# Mutations in a minibinder designed against TsaE

The target was tRNA threonylcarbamoyladenosine biosynthesis protein TsaE from a Saprospirales bacterium.

Target sequence: MNESKSHTIYISKLEDITSAAKQLLGIIGSCRIVLLKGDLGAGKTTLTQQIVTVLGHTGSTSSPTYSLVNEYESKNGPIYHMDLYRLNDLDEAYDIGIEDYLYSGNYCFIEWPELIMDLIKGETFVQMNIEQMHDGVRKVEIQIF

Starting minibinder sequence: MSPELRSTAELLAEFKAMTEEEKHKNREAFYAKFIAAMAELRKNATKEQREEWKALLKEFKAA

This is the structural model for those sequences.
């Protein structure tokens, strides 16, 4: 029995992004660690910010590229959005308290997650691969681990 | 130079030879290869070898 589920959605226009975010949250289900993969310009940050808004955050959002971790308030607890590209090793991840976020039970949306994969291999997580196709269409492939 | 460091230096050279369009398309895949090379350095890598790998990663990120 091998029930790794894979889902695919397409986002053709920016105006469809709220509907896509709701669909993705349905697929994520009870998982809380969400890995965001895809090249620069694929839309990882934009899609994540929309998901954060659908989860109930009403304030502004910003890119975590320089802050490393953004924490957003919601009525159901904090939502974490992090971008690990600027980290150079695991020691730096530990220095920012990565384990406190990963093991909190709160949503963790993680861009460039490769450095911390060993920390989550005992956890349930979702991987979203975001690819820009022709003419601005985004393909989002979702795997639950 | 360890095989993992040589392999990482070769990955860096390959990436740097790409056009900007190719770099854009391949950055995530090469980043994953750089991180995987770190895992292969083994736990007994010297401090100098770890610093060399980090320097190569920083150069990749700047490329």
């Amino acid at each position: 029995m091998n029930e790794s589920k894979s889902h695919t959605i397409y986002i053709s226009k920016l105006e469809d992004i709220t509907s896509a975010a709701k669909q993705l949250l349905g697929i994520i289900g009870s998982c809380r660690i969400v890995l965001l993969k895809g090249d620069l310009g694929a839309g990882k940050t934009t899609l994540t910010q929309q998901i954060v808004t659908v989860l109930g955050h009403t304030g502004s959002t910003s890119s975590p590229t320089y802050s490393l971790v953004n924490e957003y308030e919601s009525k159901n607890g904090p939502i974490y959005h992090m971008d690990l590209y600027r980290l150079n090793d695991l020691d730096e991840a530990y220095d920012i308290g990565i384990e406190d976020y990963l093991y909190s039970g709160n949503y963790c949306f993680i861009e460039w997650p490769e450095l911390i994969m060993d920390l989550i291999k005992g956890e349930t997580f979702v991987q979203m691969n975001i690819e820009q196709m022709h003419d601005g269409v985004r393909k989002v492939e979702i795997q639950i681990f | 130079m360890s095989p993992e460091l040589r392999s990482t230096a070769e990955l860096l050279a390959e990436f740097k030879a790409m056009t900007e369009e190719e770099k854009h398309k391949n950055r995530e895949a090469f980043y994953a290869k750089f991180i995987a090379a770190m895992a292969e350095l083994r736990k007994n890598a010297t401090k100098e070898q770890r610093e060399e790998w980090k320097a190569l990663l920083k150069e990749f990120k700047a490329a």

All structures and binding effects described here were predicted by computation, and none was measured experimentally.

(1) The first variant carried L56R in helix 3 of the binder, where the leucine had no persistent contact with the target. Predicted binding was weaker, and the starting design remained the parent sequence. The arginine did not engage the target either, so the contacts did not explain the loss. A charged side chain here may have disturbed the binder's own packing.

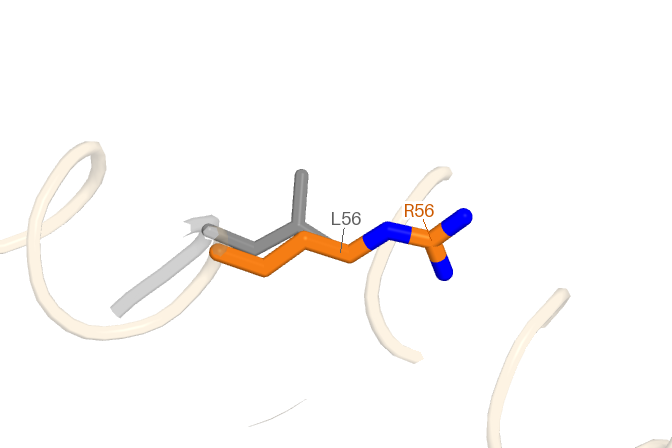
The L56R site, with no target residue near enough to draw; close-ups show the old side chain in gray, the new one in orange and any target residues in blue. Only one of the repeated predictions is pictured each time, with dashes for its possible hydrogen bonds; only those that persist from model to model count as bonds in the text.

(2) N26Q lengthened an amide side chain in helix 2 by one methylene group. The asparagine had made no stable contact with the target. Predicted affinity decreased sharply, and the mutation was discarded. The variant could not be placed on the target with confidence. One possibility is that the asparagine supported the local backbone shape between binder residues H24 and R27, both of which contacted the target.

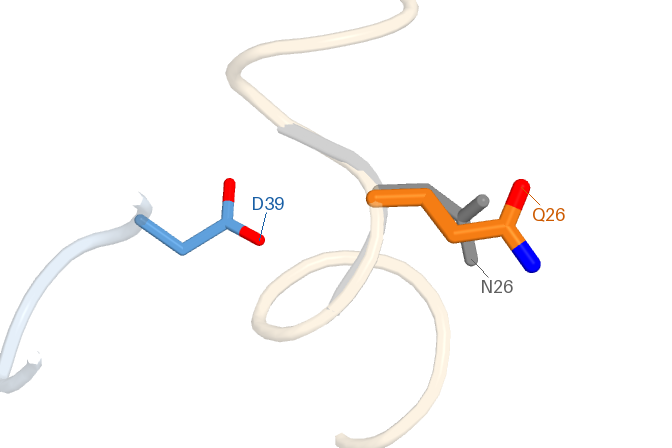
The N26Q mutation, shown with target D39.

(3) F60I replaced a helix 3 phenylalanine, which only grazed target Y85, with a smaller, branched side chain. This mutation was expected to reduce affinity greatly and was not kept. No reliable binding geometry emerged. Because the original contact was so slight, the ring may have mattered mainly for holding the binder's helices, and the adjacent binder residue K61, in position.

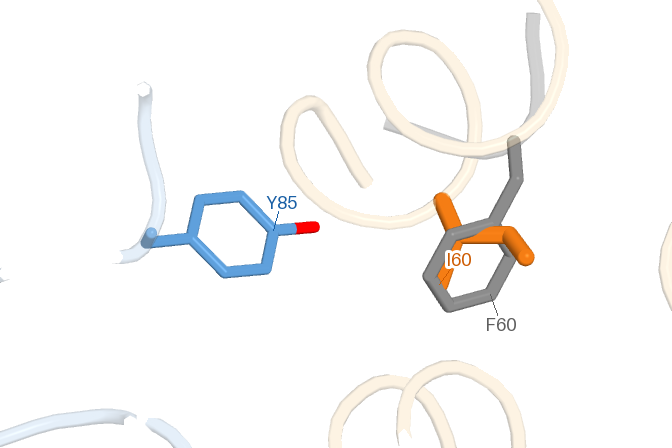
The F60I mutation beside target Y85.

(4) K61E reversed a charge near the end of helix 3. The lysine had formed hydrogen bonds to the backbone of target Y85 and L87 and to target N88, while also resting against Y85. Predicted binding was far weaker, so the lysine was retained. The model gave no trustworthy arrangement of the complex. A lysine ammonium group can donate hydrogen bonds to several carbonyl oxygens at once, whereas a carboxylate cannot and would probably be repelled by them.

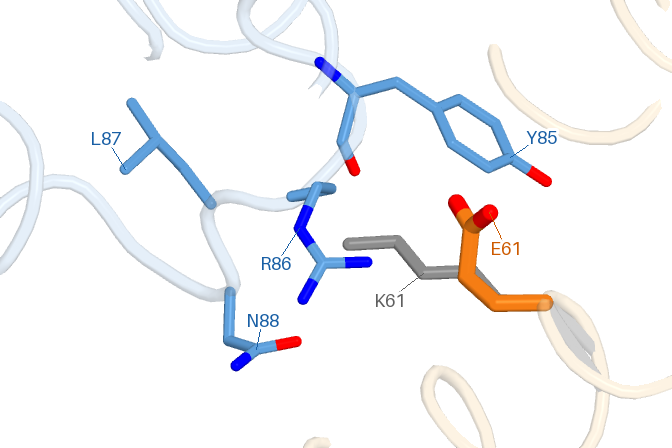
The K61E mutation with target Y85, R86, L87 and N88.

(5) R42Y introduced an aromatic ring into helix 2, in place of an arginine that had no lasting interaction with the target. Predicted affinity increased, and this variant became the parent sequence. The tyrosine made only marginal contact with target D89, but binder M38, one helical turn away, now lay against target L115. The benefit may therefore have been partly indirect, with the ring helping this stretch of helix settle onto the target.

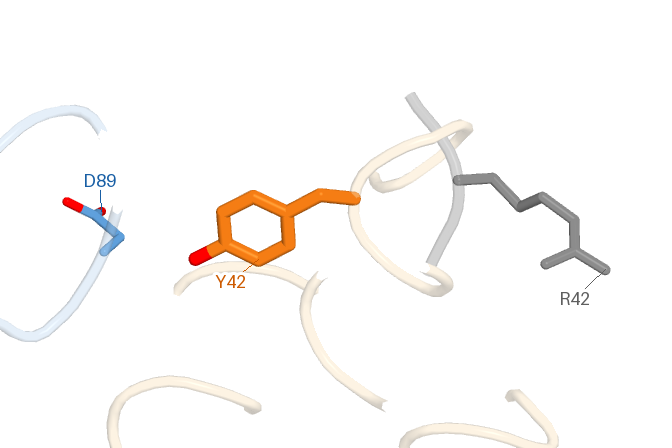
The R42Y mutation near target D89.

(6) W53L reduced the size of a hydrophobic residue in helix 3 that had lightly brushed target N88. Relative to the parent sequence, now carrying R42Y, predicted binding was weaker, and the tryptophan stayed. The leucine had no consistent target contact, and the packing between binder M38 and target L115 disappeared. This loss on another helix suggested that the bulky indole had helped support the binding face.

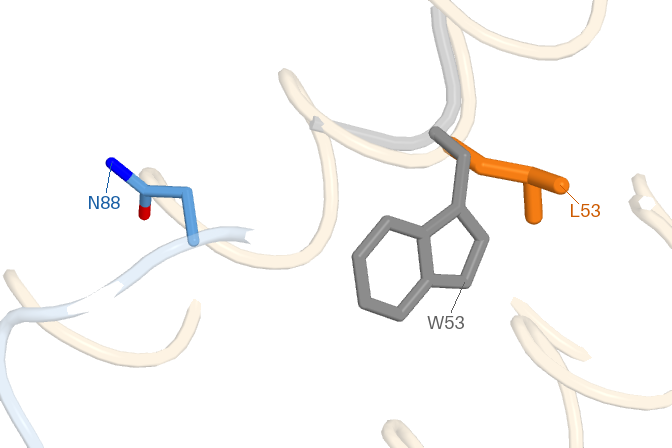
The W53L mutation, with target N88 drawn.

(7) R50K exchanged one basic residue for another in helix 3, at a position without a regular target partner. Predicted affinity was essentially unchanged, and the parent sequence was kept. The lysine likewise found no partner. Elsewhere, binder K61 lost its hydrogen bond to target N88, which suggested that this particular bond contributed little.

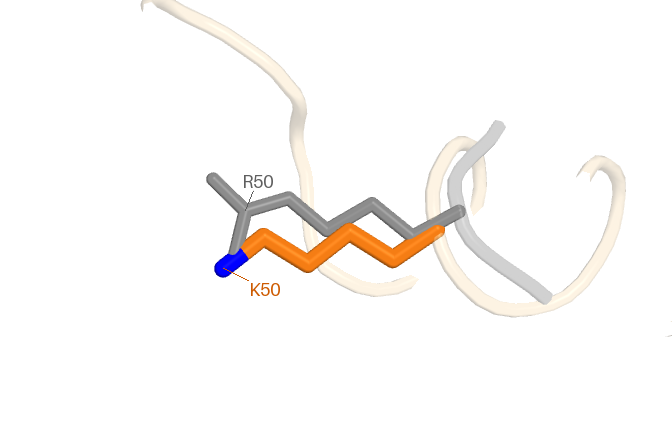
The R50K site, with no target residue within drawing distance.

(8) A39L enlarged a helix 2 alanine that had not engaged the target in any sustained way. Predicted binding stayed about the same, and the mutation was not carried forward. The leucine reached toward target L90, E114, L115 and D118 but only skimmed them. There appeared to be room for a larger side chain, although such glancing contacts probably buried too little surface to help.

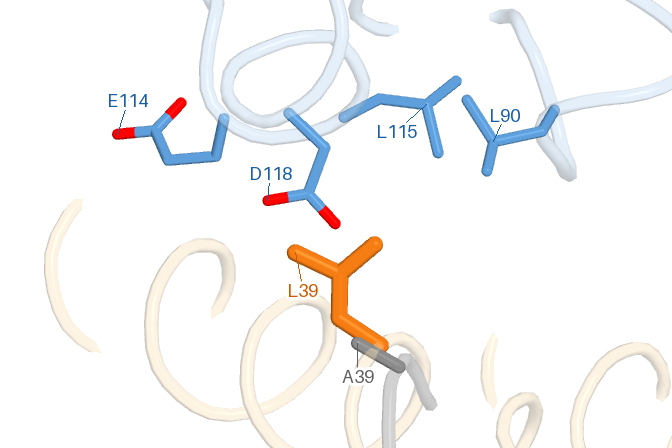
The A39L mutation among target L90, E114, L115 and D118.

(9) E14K turned an acidic residue in helix 1 into a basic one. The glutamate had no stable interaction with the target. The mutation was expected to have little effect on affinity and was not adopted. The lysine also stayed out of the interface, consistent with a position whose charge mattered little for recognition.

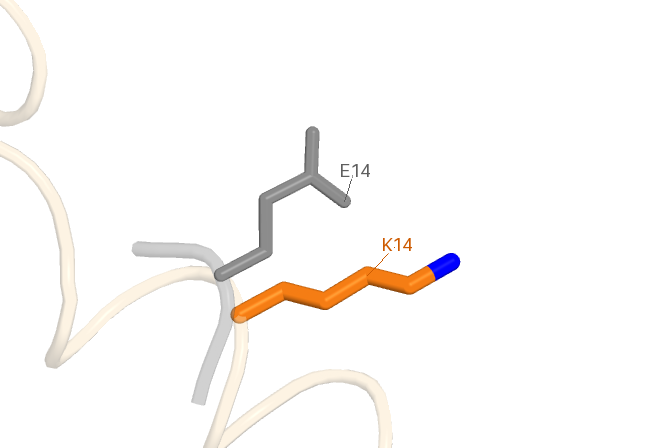
The E14K site, where no target residue is close enough to appear.

(10) E28K reversed a charge in helix 2. The glutamate had lain against target K37, G38 and W112 and formed a hydrogen bond to the G38 backbone, but it also sat close to the similarly charged target D39 and E114. Predicted affinity decreased steeply, and the glutamate was retained. The position of the variant on the target was uncertain. Any relief of repulsion was apparently outweighed, perhaps because lysine cannot accept a backbone hydrogen bond and would bring a positive charge next to target K37.

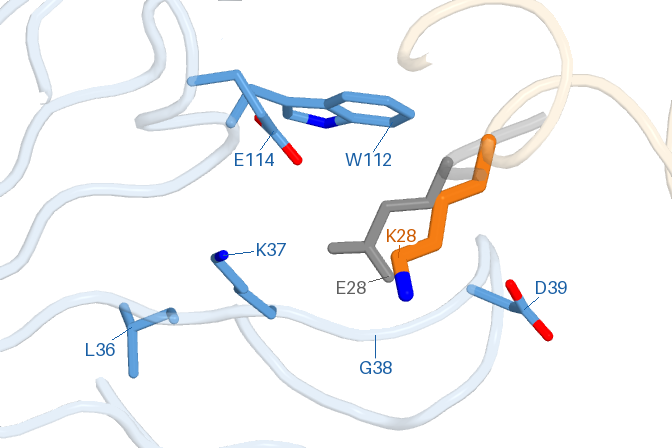
The E28K mutation with target L36, K37, G38, D39, W112 and E114.

(11) L57M substituted a more flexible side chain for the helix 3 leucine that rested on target N88. There was no appreciable change in predicted binding, and the parent sequence stood. The methionine made only faint contact with N88. Binder R50 gained a salt bridge to target D91, binder K54 switched its salt bridge from target D89 to E92, and binder K61 added a hydrogen bond to the backbone of target R86. Binder A32, however, lost its contact with target E114. These gains and losses may have roughly cancelled.

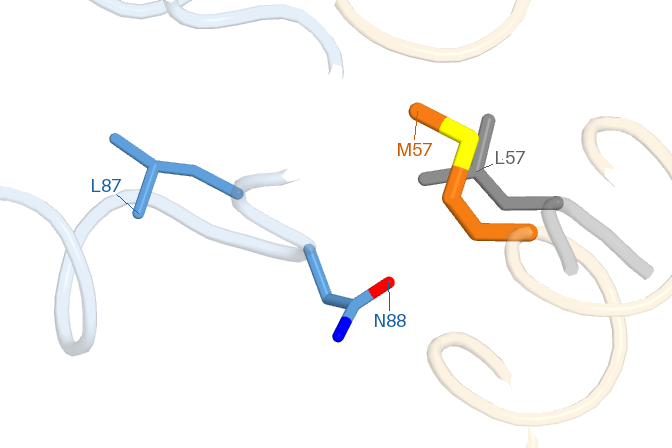
The L57M mutation next to target L87 and N88.

(12) K61M placed an uncharged, unbranched side chain where the lysine had bonded to target N88 and to the backbone of target Y85 and L87. A large decrease in predicted affinity followed, and the variant was dropped. No dependable model of the complex was obtained. Methionine approximates the aliphatic stem of lysine but lacks its ammonium group, so the result pointed to the charged, hydrogen-bonding tip as the important feature.

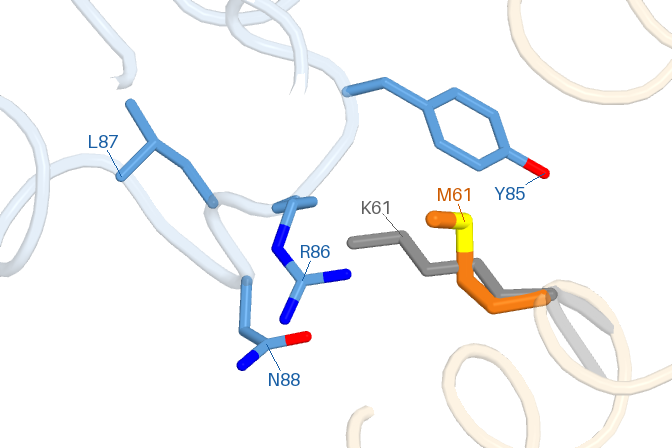
The K61M mutation alongside target residues Y85 to N88.

(13) A32S added a hydroxyl group to the helix 2 alanine that sat against target E114. Predicted binding was comparable to that of the parent sequence, which was left as it was. The serine formed a hydrogen bond to E114. That bond may simply have replaced interactions that both groups could make with water, leaving little net gain.

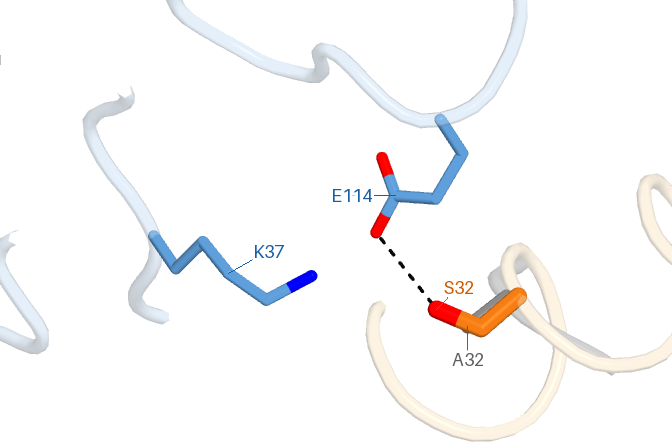
The A32S mutation with target K37 and E114.

(14) K61L put a branched hydrophobic residue in place of the lysine that engaged target Y85, L87 and N88. Predicted binding was much weaker, and the mutation was set aside. The binder had no well-defined placement on the target. Leucine could in principle pack against a tyrosine ring, but its side chain offers no hydrogen bonds to the loop backbone, the same likely shortcoming as with methionine.

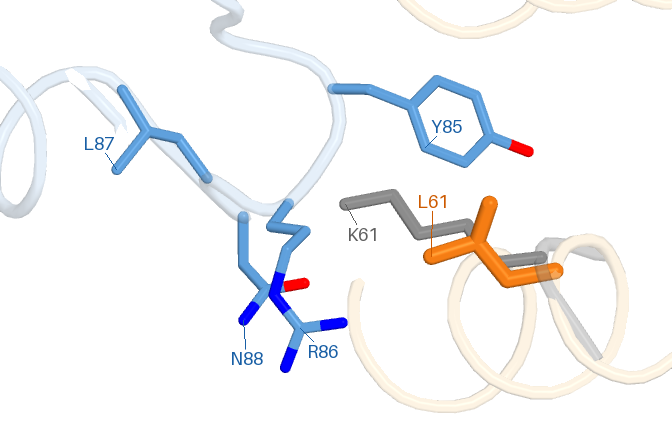
The K61L mutation and the target loop from Y85 to N88.

(15) I35F introduced an aromatic side chain in helix 2, where the isoleucine had nestled against target E114 and L115. The mutation was expected to reduce affinity and was not retained. The phenylalanine touched the same target residues, but packing was lost between binder R27 and target W112, binder A32 and target E114, and binder M38 and target L115. The larger ring probably acted as a wedge, loosening contacts on both sides of it along the helix.

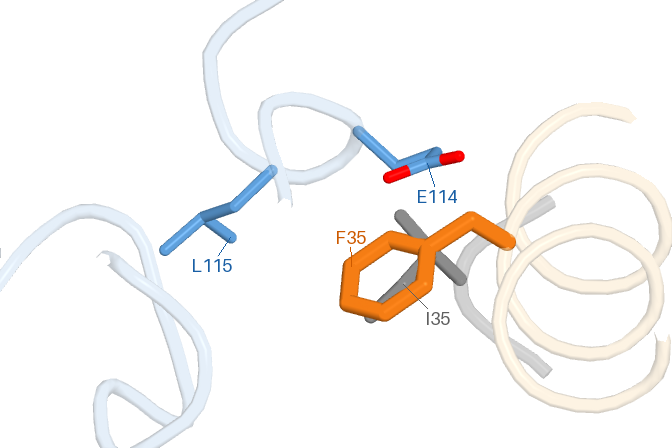
The I35F mutation facing target E114 and L115.

(16) M38Q replaced the helix 2 methionine, which lay against target D89 and L115, with a polar residue of similar length. Predicted binding was stronger, and M38Q joined R42Y in the parent sequence. The glutamine gave up the contact with L115, kept the one with D89 and formed a hydrogen bond to the backbone of target N88. An amide seemed better suited than a thioether to this polar loop, with the backbone bond more than compensating for the lost hydrophobic contact.

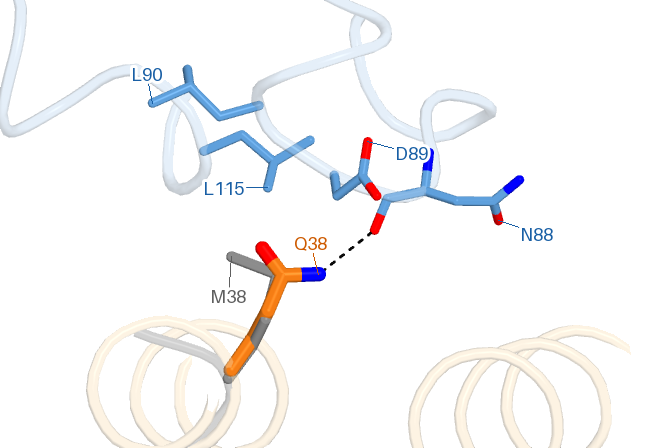
The M38Q mutation with target N88, D89, L90 and L115.

(17) K61I introduced a β-branched hydrophobic residue into helix 3. In the new parent sequence, the lysine still leaned on target Y85 and bonded to the backbone of target Y85 and L87, though no longer to N88. Predicted affinity decreased greatly, and the lysine was again kept. The complex could not be modelled with confidence. Like glutamate, methionine and leucine, isoleucine lacks a side-chain hydrogen-bond donor and a positive charge, which offered a common explanation for all four results.

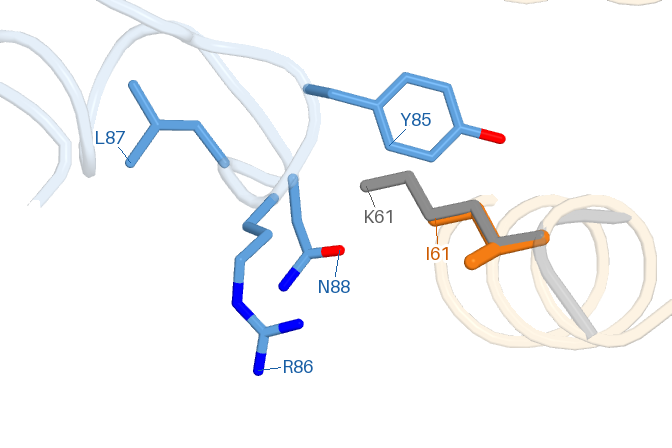
The K61I mutation, drawn with target Y85, R86, L87 and N88.

(18) A37L added hydrophobic bulk to helix 2, at an alanine with no persistent target contact. This mutation was expected to enhance affinity and was carried forward. The leucine also made no lasting contact with the target, so direct interactions did not account for the gain. Improved packing within the binder was one possible cause.

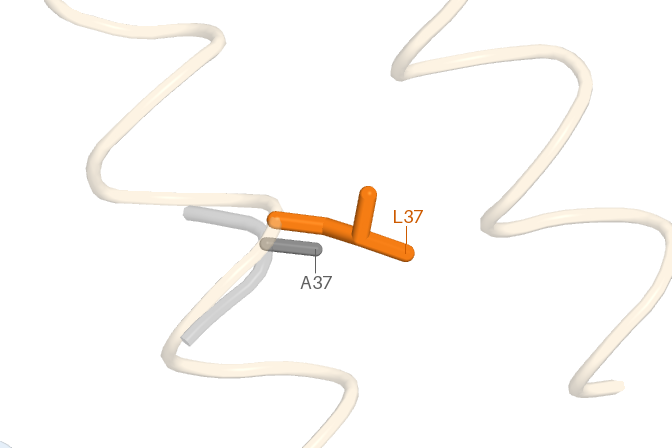
The A37L site, with no target residue near enough to be shown.

The best design overall carried A37L+M38Q+R42Y. Its predicted binding was far stronger than that of the starting design, and its interface was modelled with confidence.

Final minibinder sequence: MSPELRSTAELLAEFKAMTEEEKHKNREAFYAKFIALQAELYKNATKEQREEWKALLKEFKAA

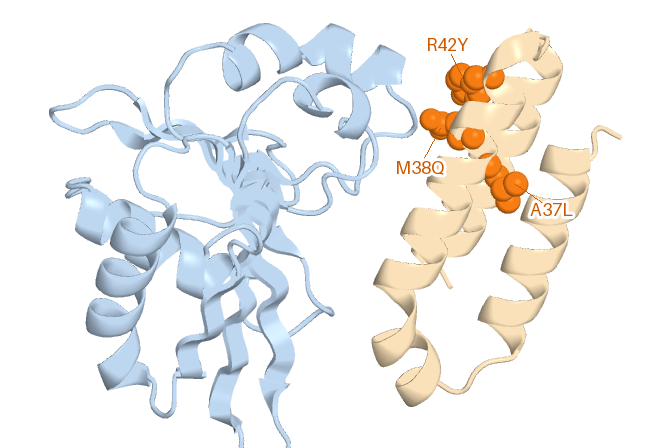
The whole final complex, with the target in pale blue, the binder in pale orange and the side chains of A37L+M38Q+R42Y as orange spheres.

Taken together, the predictions favored a binder that formed hydrogen bonds to the backbone of the target's loops. Binder K61 did so at target Y85 and L87, binder E28 at target G38, and binder Q38 at target N88. The variants supported a lysine, a glutamate and a polar amide at these respective positions. Binder H24 bonded to the backbone of target L40, while binder R27 and Y31 engaged the target's aromatic Y85 and W112, although these three binder positions were never varied.

The predictions also favored a compact aliphatic residue at binder position 35, against target E114 and L115, and a tyrosine at position 42, which in the final model packed against target D89 and formed a hydrogen bond to it. On helix 3, binder L57 rested on target N88, and the basic R50 and K54 paired with target D91 and D89, respectively. Binder N26, L37, W53, L56 and F60 were preferred over the alternatives tried despite little or no target contact, possibly because they supported the fold. Extra contacts from positions 32 and 39 brought no clear benefit. By these predictions, the changes to avoid were aromatic bulk at position 35, a charge reversal at position 28, the loss of lysine at position 61, and the replacement of a residue merely because it made little contact with the target.